# A nanobody against a PucR family regulator

An aspartate on a helix of the target, a PucR family transcriptional regulator from Actinomycetes, stood out as a charged hydrogen-bond acceptor among largely hydrophobic neighbors. The starting binder, a 118-residue nanobody (VHH), met it with CDR2. All structures and binding effects described here came from computation, not experiment.

Target sequence (possibly a single domain): MIDTSALHSAGTGPPVPAESSVEVDRIRRRFTELSVRAAEEAAGLVRRLLDELAEQLAQPSVPDLGAAVIPDQLAVLVFDIYAAGGGSDLTERLTALRRSLP

Starting nanobody: QVQLQESGGGLVQPGGSLRLSCIASGRTDNIRMMGWFRQVPGKERTFVSGIFLINDNTYYVNSVKGRFTISRDRAKNTVYLQMNSLKPEDTAVYYCAALEPYAVFDYWGQGTQVTVSS

Predicted complex (target, then binder):
Amino acid sequence: MIDTSALHSAGTGPPVPAESSVEVDRIRRRFTELSVRAAEEAAGLVRRLLDELAEQLAQPSVPDLGAAVIPDQLAVLVFDIYAAGGGSDLTERLTALRRSLP
Amino acid sequence: QVQLQESGGGLVQPGGSLRLSCIASGRTDNIRMMGWFRQVPGKERTFVSGIFLINDNTYYVNSVKGRFTISRDRAKNTVYLQMNSLKPEDTAVYYCAALEPYAVFDYWGQGTQVTVSS
């Protein structure tokens, strides 16, 4: 069986296409630029996509650990969607989400 | 199934330091996030700090920023919480938790007591 005891290391090899990685990085950077109130609004928008991706993976909602954690929770779900062989329209969905942020 | 074992709790004076450890064993290949929660008797567990294993990004609640540092040893499947400048309000049972893909924190350790008093 595959030995992954060193825990998964995203960014050393891609299941995630560069275009999706760029959009996730842009969303993460946007969160660092926002005021606390704007980041809370942005988190709500991102959570809608998180819920859709979790549903696509047949999984429960992602836990609420605060707005600052949201971009990395997104990075995890994007990674998992591509690892499961999905993601055909995911870059477009990420771009639309990024454009909708305050 | 994942098993989590905490260690490193104890009694310490205000201003002191402790380092908590959490060893993960069993089926650890899909863990995406590990973290620490704490619980005061009669209250709910609250998030303290977490580390995302896909990118090593770390997070802290405001009350511990600058005082606590989460880190991991990839080879040992171990996560650490270095707790410096401890205050009486940090007194709690500290729980290690692990999140597999897509799920809420599914795995919890038994807890380790941290007591900060004169």
């Amino acid at each position: 069986m595959i030995d992954t005891s060193a825990l998964h290391s995203a960014g050393t090899g891609p299941p995630v296409p560069a275009e999706s990685s760029v959009e996730v990085d842009r969303i993460r950077r946007r969160f660092t630029e926002l005021s606390v109130r704007a980041a809370e609004e942005a988190a709500g928008l991102v959570r809608r996509l998180l819920d859709e991706l979790a549903e696509q993976l047949a999984q429960p909602s992602v836990p609420d650990l605060g707005a600052a954690v949201i971009p990395d929770q997104l990075a995890v779900l994007v990674f998992d969607i591509y690892a499961a062989g999905g993601g055909s329209d995911l870059t477009e969905r990420l771009t639309a989400l990024r454009r909708s942020l305050p | 199934q994942v098993q989590l074992q905490e260690s490193g709790g104890g009694l310490v004076q205000p201003g002191g330091s402790l380092r908590l450890s959490c060893i993960a064993s069993g089926r650890t290949d899909n863990i995406r996030m590990m973290g620490w929660f704490r619980q005061v008797p009669g209250k709910e567990r609250t998030f303290v700090s977490g580390i995302f294993l896909i990118n090593d990004n770390t997070y802290y609640v405001n009350s511990v920023k600058g005082r606590f540092t989460i880190s991991r040893d990839r080879a040992k499947n171990t996560v650490y919480l270095q707790m410096n400048s401890l205050k009486p309000e940090d007194t709690a049972v500290y729980y290690c938790a692990a999140l597999e893909p897509y799920a809420v924190f599914d795995y919890w350790g038994q807890g380790t007591q941290v007591t900060v008093s004169s």

Numbering runs sequentially along each chain rather than by an antibody scheme. The aspartate, target D72, accepted hydrogen bonds from binder N55, N57 and Y59. Further along, binder R32 formed a salt bridge with target D80, while binder M33, F37, F47 and F105 gathered around L65 in a target loop. Each trial was compared with the parent sequence, meaning the best design up to that point.

## Trial 1: P101I

Binder P101, in CDR3, only grazed target D80. With isoleucine in its place, predicted affinity was lower. No reliable pose emerged, so the cause was unclear, though a hydrocarbon side chain has little to offer a carboxylate.

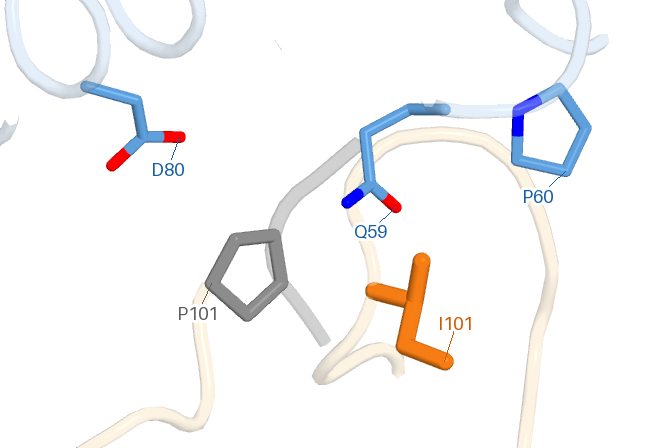
P101I with target Q59, P60 and D80, showing the old side chain in gray, the new one in orange and target residues in blue. These views use one predicted model apiece and draw its polar contacts as dashes; some don't hold up in repeat predictions, and the text doesn't count them.

## Trial 2: I54F

In CDR2, binder I54 rested against target A75 and V76. The calculation favored phenylalanine, and I54F entered the parent sequence. The ring kept the same partners, while binder N57 stopped packing against target D72. A broader side chain may have covered this hydrophobic patch better, although no new partner accounted for the gain.

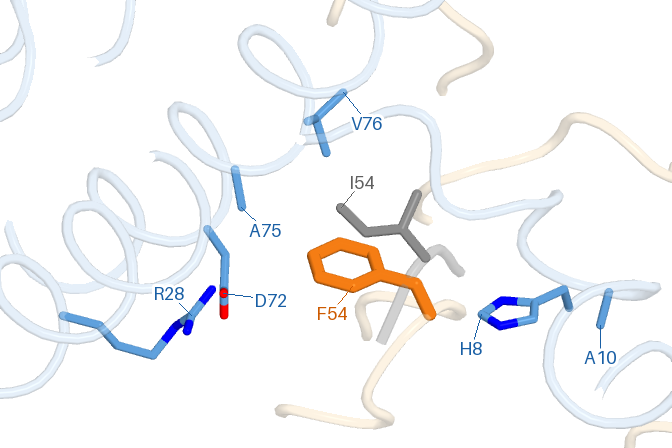
I54F with target H8, A10, R28, D72, A75 and V76.

## Trial 3: P101G

This mutation exchanged binder P101, still at the fringe of target D80, for glycine. Predicted affinity fell, and the variant could not be placed with confidence. Glycine may have loosened CDR3 while adding nothing that could interact with the aspartate.

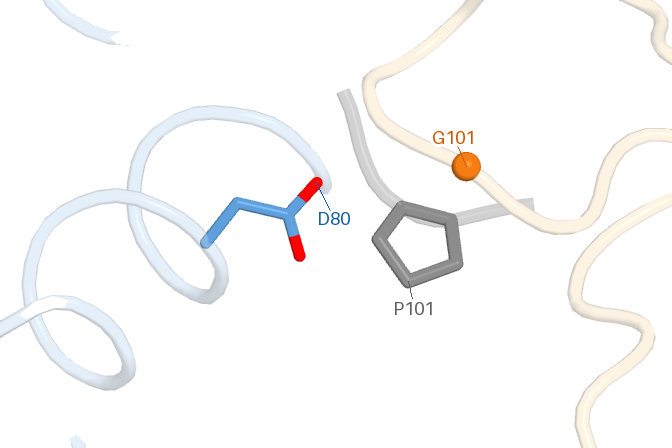
P101G beside target D80.

## Trial 4: Y59N

Binder Y59 lay against target A68, V69 and D72 and hydrogen-bonded to D72. Asparagine made predicted affinity far lower, and no dependable pose was found. Its amide can donate a hydrogen bond, but it probably lacked both the reach of tyrosine and the ring needed to cover the helix.

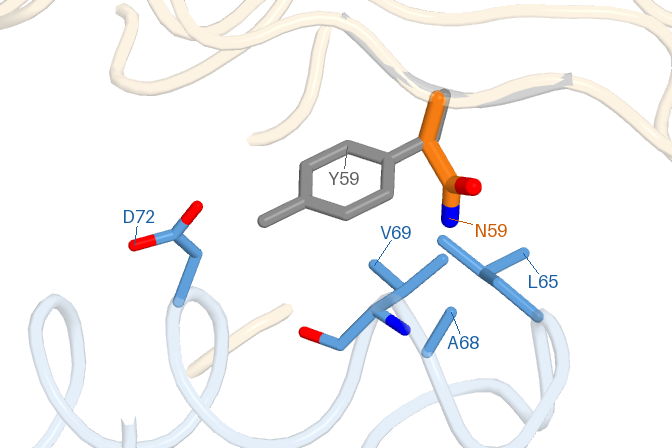
Y59N laid onto the earlier design's pose, with target L65, A68, V69 and D72.

## Trial 5: P101I

Isoleucine was tried again in place of binder P101, which brushed target D80, now in a parent sequence carrying I54F. The calculation disfavored it. This time a pose was obtained, in which I101 made only marginal contact with D80. The mutation apparently gave up proline's backbone restraint without gaining a useful partner.

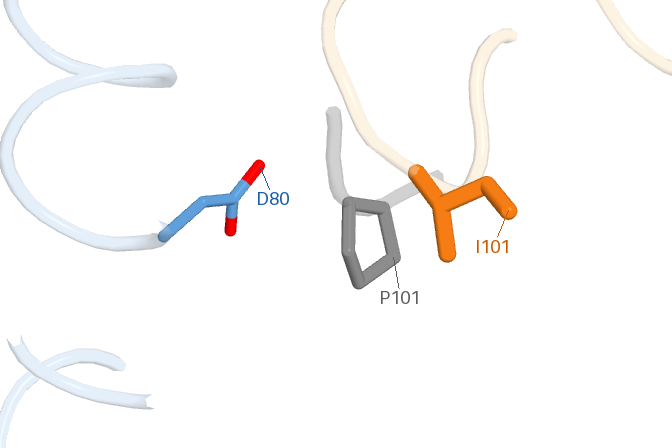
P101I next to target D80.

## Trial 6: A103W

The small binder residue A103, in CDR3, touched target V62 and L77. With tryptophan, predicted affinity was essentially unchanged, and the parent sequence was kept. W103 additionally reached target P63, Q73 and V76, but the pose shifted: binder R32 left target F79, binder F52 left target V76, and binder F54 left target A75. The gains and losses seem to have cancelled.

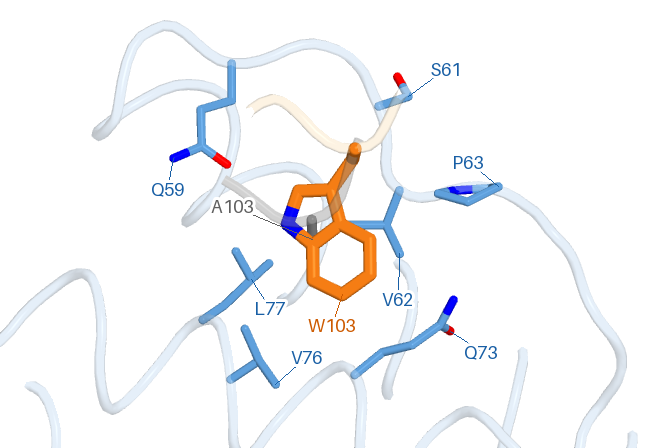
A103W among target Q59, S61, V62, P63, Q73, V76 and L77.

## Trial 7: Y102R

Binder Y102 packed against target L57, Q59 and D80, and its backbone hydrogen-bonded to D80. Predicted affinity fell with arginine. In the altered pose, R102 retained only Q59, to which the backbone of binder P101 now made a hydrogen bond. The positive charge formed no salt bridge with D80, and the aromatic ring had probably been the better packing surface.

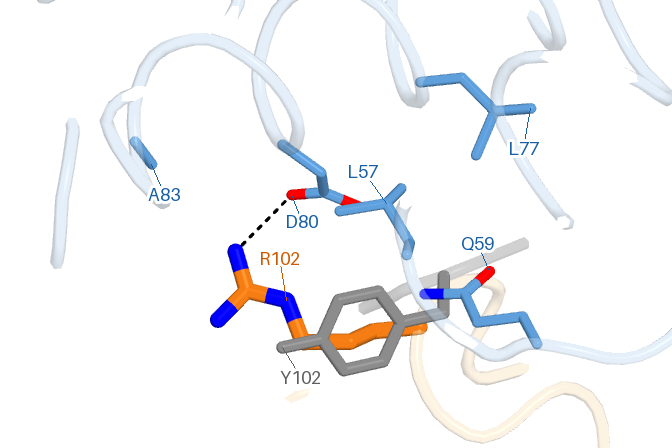
Y102R with target L57, Q59, L77, D80 and A83.

## Trial 8: P101R

Arginine next replaced binder P101, with its faint contact to target D80. Predicted affinity rose sharply, and P101R joined I54F in the parent sequence. R101 itself still only skimmed D80. Elsewhere, binder R32 gained a hydrogen bond to the backbone of target V76, and binder F105 lost target P63. Attraction to the nearby aspartate, which can act without close contact, was a plausible reason, but the contacts alone did not explain so large a gain.

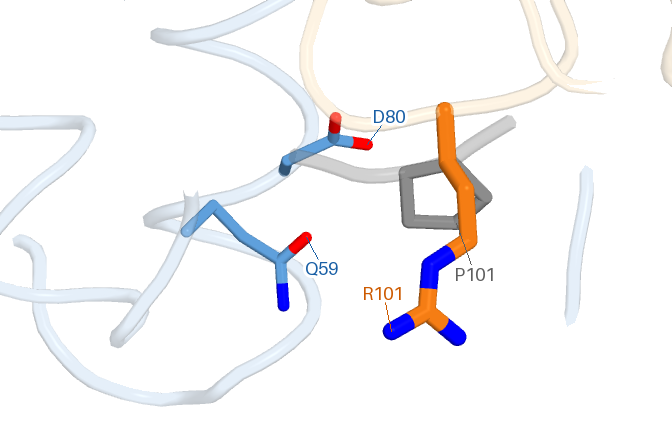
P101R near target Q59 and D80.

## Trial 9: N30S

Binder N30, in CDR1, had no consistent contact with the target. Serine was favored by the calculation and was carried forward. The pose moved, leaving S30 lightly touching target H8, S9 and A10. A smaller polar side chain may have fitted more easily beside this N-terminal stretch, though such weak contacts were thin evidence.

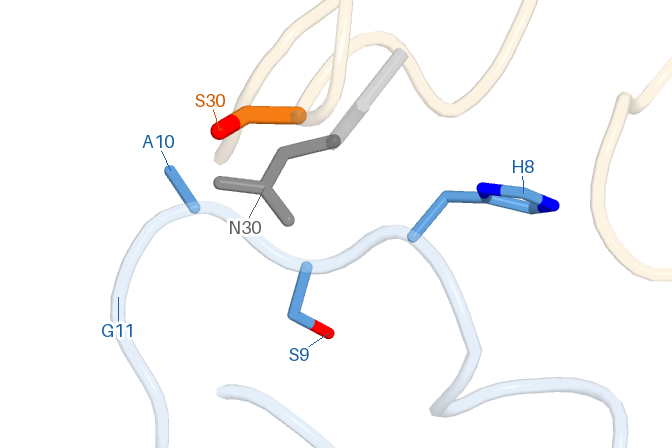
N30S alongside target H8, S9, A10 and G11.

## Trial 10: Y102G

Glycine removed the side chain of binder Y102, which had contacted target L57, Q59 and D80 and bonded to D80 through its backbone. The result was lower predicted affinity. G102 merely brushed target Q59, V76, L77 and D80, and binder R32 lost its hydrogen bond to target V76. The shifted pose brought binder T28, L53 and F54 to target M1, I2 and L7, respectively, but these contacts apparently could not make up for the missing ring.

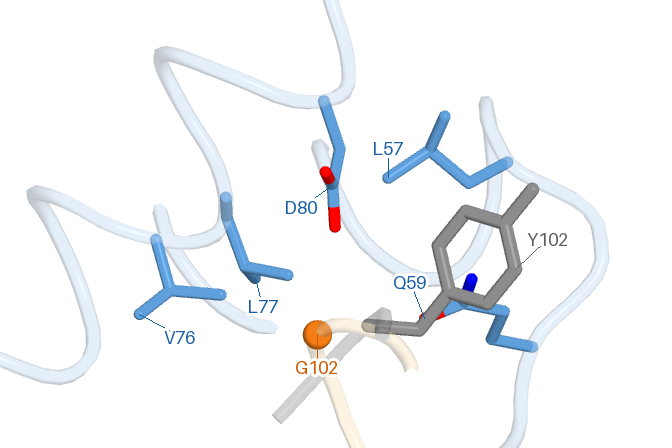
Y102G with target L57, Q59, V76, L77 and D80.

## Trial 11: A103L

Leucine was substituted for binder A103, which sat against target V62 and L77. Predicted affinity fell. L103 added target Q73 and V76, and binder V104 reached target P60 as the pose changed. However, target V76 lost its hydrogen bond from binder R32 and its packing with binder F52, while binder F54 left target A75. As with tryptophan, extra bulk seemed to gain local contacts at the expense of CDR1 and CDR2.

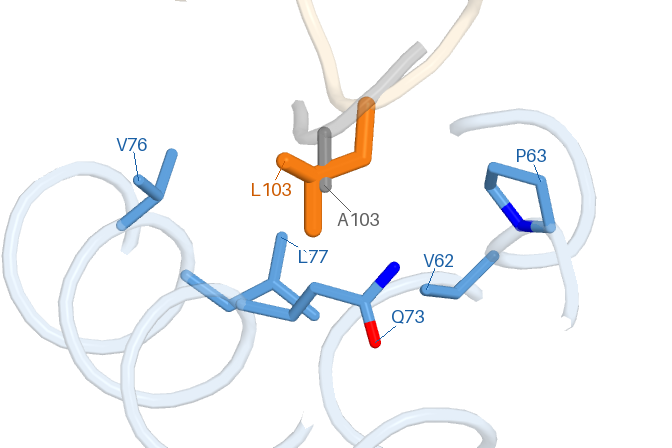
A103L among target V62, P63, Q73, V76 and L77.

## Trial 12: R101Y

Binder R101, in slight contact with target D80, was changed to tyrosine. The calculation strongly disfavored this mutation and gave no trustworthy pose. Together with the isoleucine and glycine results, this suggested that the benefit of arginine came from its charge, rather than from size or the removal of proline.

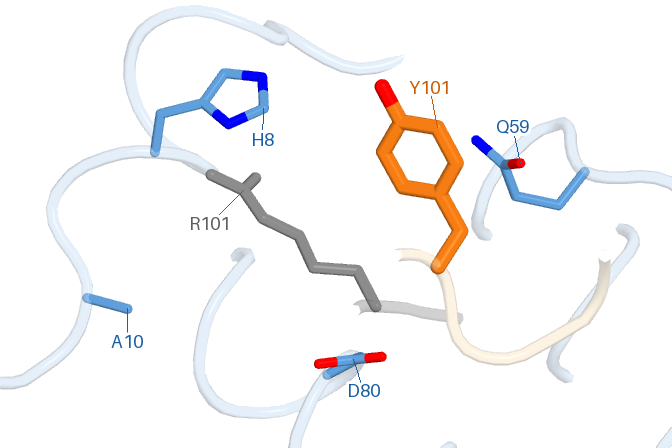
R101Y with target H8, A10, Q59 and D80.

## Trial 13: R32V

Binder R32, in CDR1, packed against target S9, V76 and F79, hydrogen-bonded to the V76 backbone and formed the salt bridge with D80. With valine, predicted affinity fell steeply, and the complex could not be modelled confidently. A short, nonpolar side chain can make neither polar interaction, which probably cost this end of the interface its anchor.

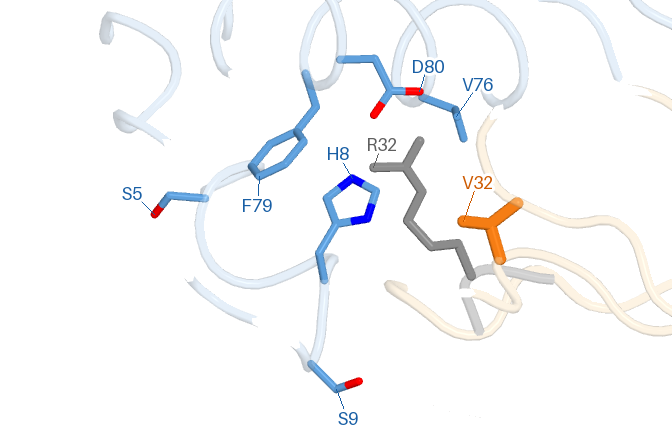
R32V with target S5, H8, S9, V76, F79 and D80.

## Trial 14: Y59S

Serine took the place of binder Y59, which covered target A68, V69 and D72 and donated a hydrogen bond to D72. Predicted affinity was far lower, with no convincing pose. Serine kept a hydroxyl but held it much nearer the backbone. Like the asparagine result, this implied that polarity was not enough without the length and surface of the ring.

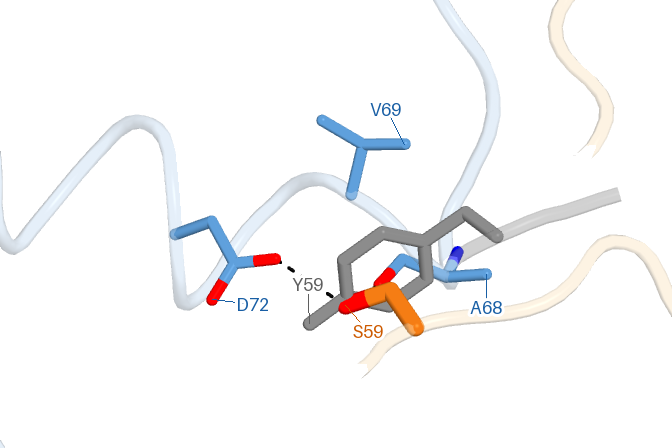
Y59S facing target A68, V69 and D72.

## Trial 15: F52H

In CDR2, binder F52 lay across target V69, D72 and V76. Histidine was heavily disfavored by the calculation, and its pose remained uncertain. Although histidine is aromatic and might have bonded to D72, its smaller, more polar ring was probably a poor match for the flanking valines.

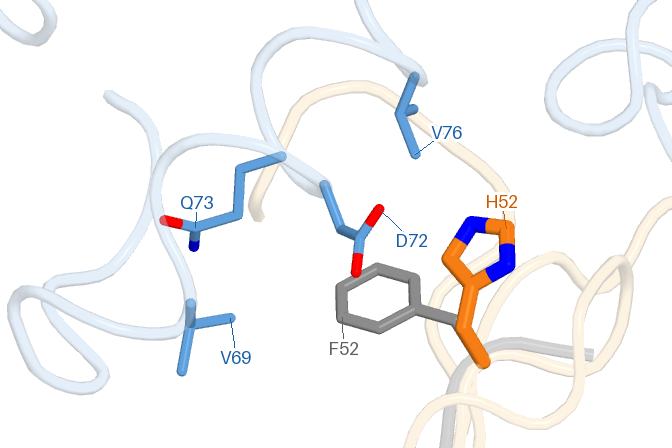
F52H laid onto the earlier design's pose, with target V69, D72, Q73 and V76.

## Trial 16: E100V

Binder E100, in CDR3, made no lasting contact with the target. Predicted affinity was higher with valine, and the mutation was kept. V100 also stayed clear of the target, but the pose shifted: binder Y102 and V104 gained target P60, and the backbone of binder A103 hydrogen-bonded to target Q59. Binder R32 lost its hydrogen bond to target V76, binder F52 left that valine, and binder F54 left target A75. The effect was presumably indirect, through a reshaped CDR3 or less negative charge facing an acidic site.

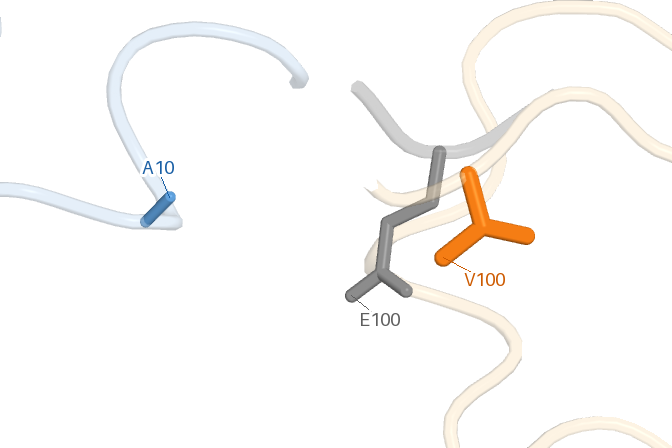
E100V with target A10.

## The resulting design

The best design carried N30S/I54F/E100V/P101R. Its predicted affinity was far higher than that of the starting nanobody, and its interface was modelled with confidence.

Final sequence: QVQLQESGGGLVQPGGSLRLSCIASGRTDSIRMMGWFRQVPGKERTFVSGIFLFNDNTYYVNSVKGRFTISRDRAKNTVYLQMNSLKPEDTAVYYCAALVRYAVFDYWGQGTQVTVSS

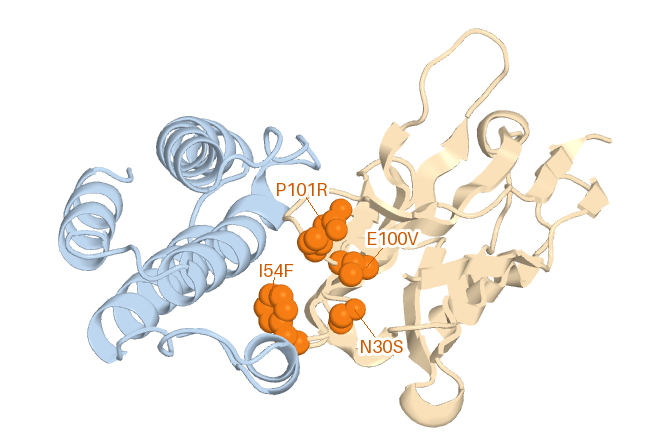
The whole final complex, with the target in pale blue, the binder in pale orange and the side chains that differ from the start as orange spheres.

## What the predictions favored at this site

Along the target helix, the predictions favored aromatic packing combined with polar partners for the aspartates. Binder Y59 covered target A68 and V69 and bonded to D72 alongside binder N55 and N57. Binder F52 lay on target V69 and D72, and binder F54 on target L7 and V76. Near target D80, positive charge was preferred, both as the salt bridge from binder R32 and as the more loosely placed binder R101.

At the target loop, binder Y102, A103 and V104 met Q59, P60 and P63, with tyrosine preferred at 102 and alanine sufficient at 103. Binder M33, F37, F47 and F105 kept hydrophobic contact with target L65, but were never varied. At the edge of the interface, the calculation favored serine at binder position 30 and valine over glutamate at 100.

The binder changes to avoid, according to the predictions, were short polar residues at 59, histidine at 52, loss of arginine at 32 or 101, and arginine or glycine at 102. Extra bulk at 103 added local contacts but displaced others, with no predicted benefit.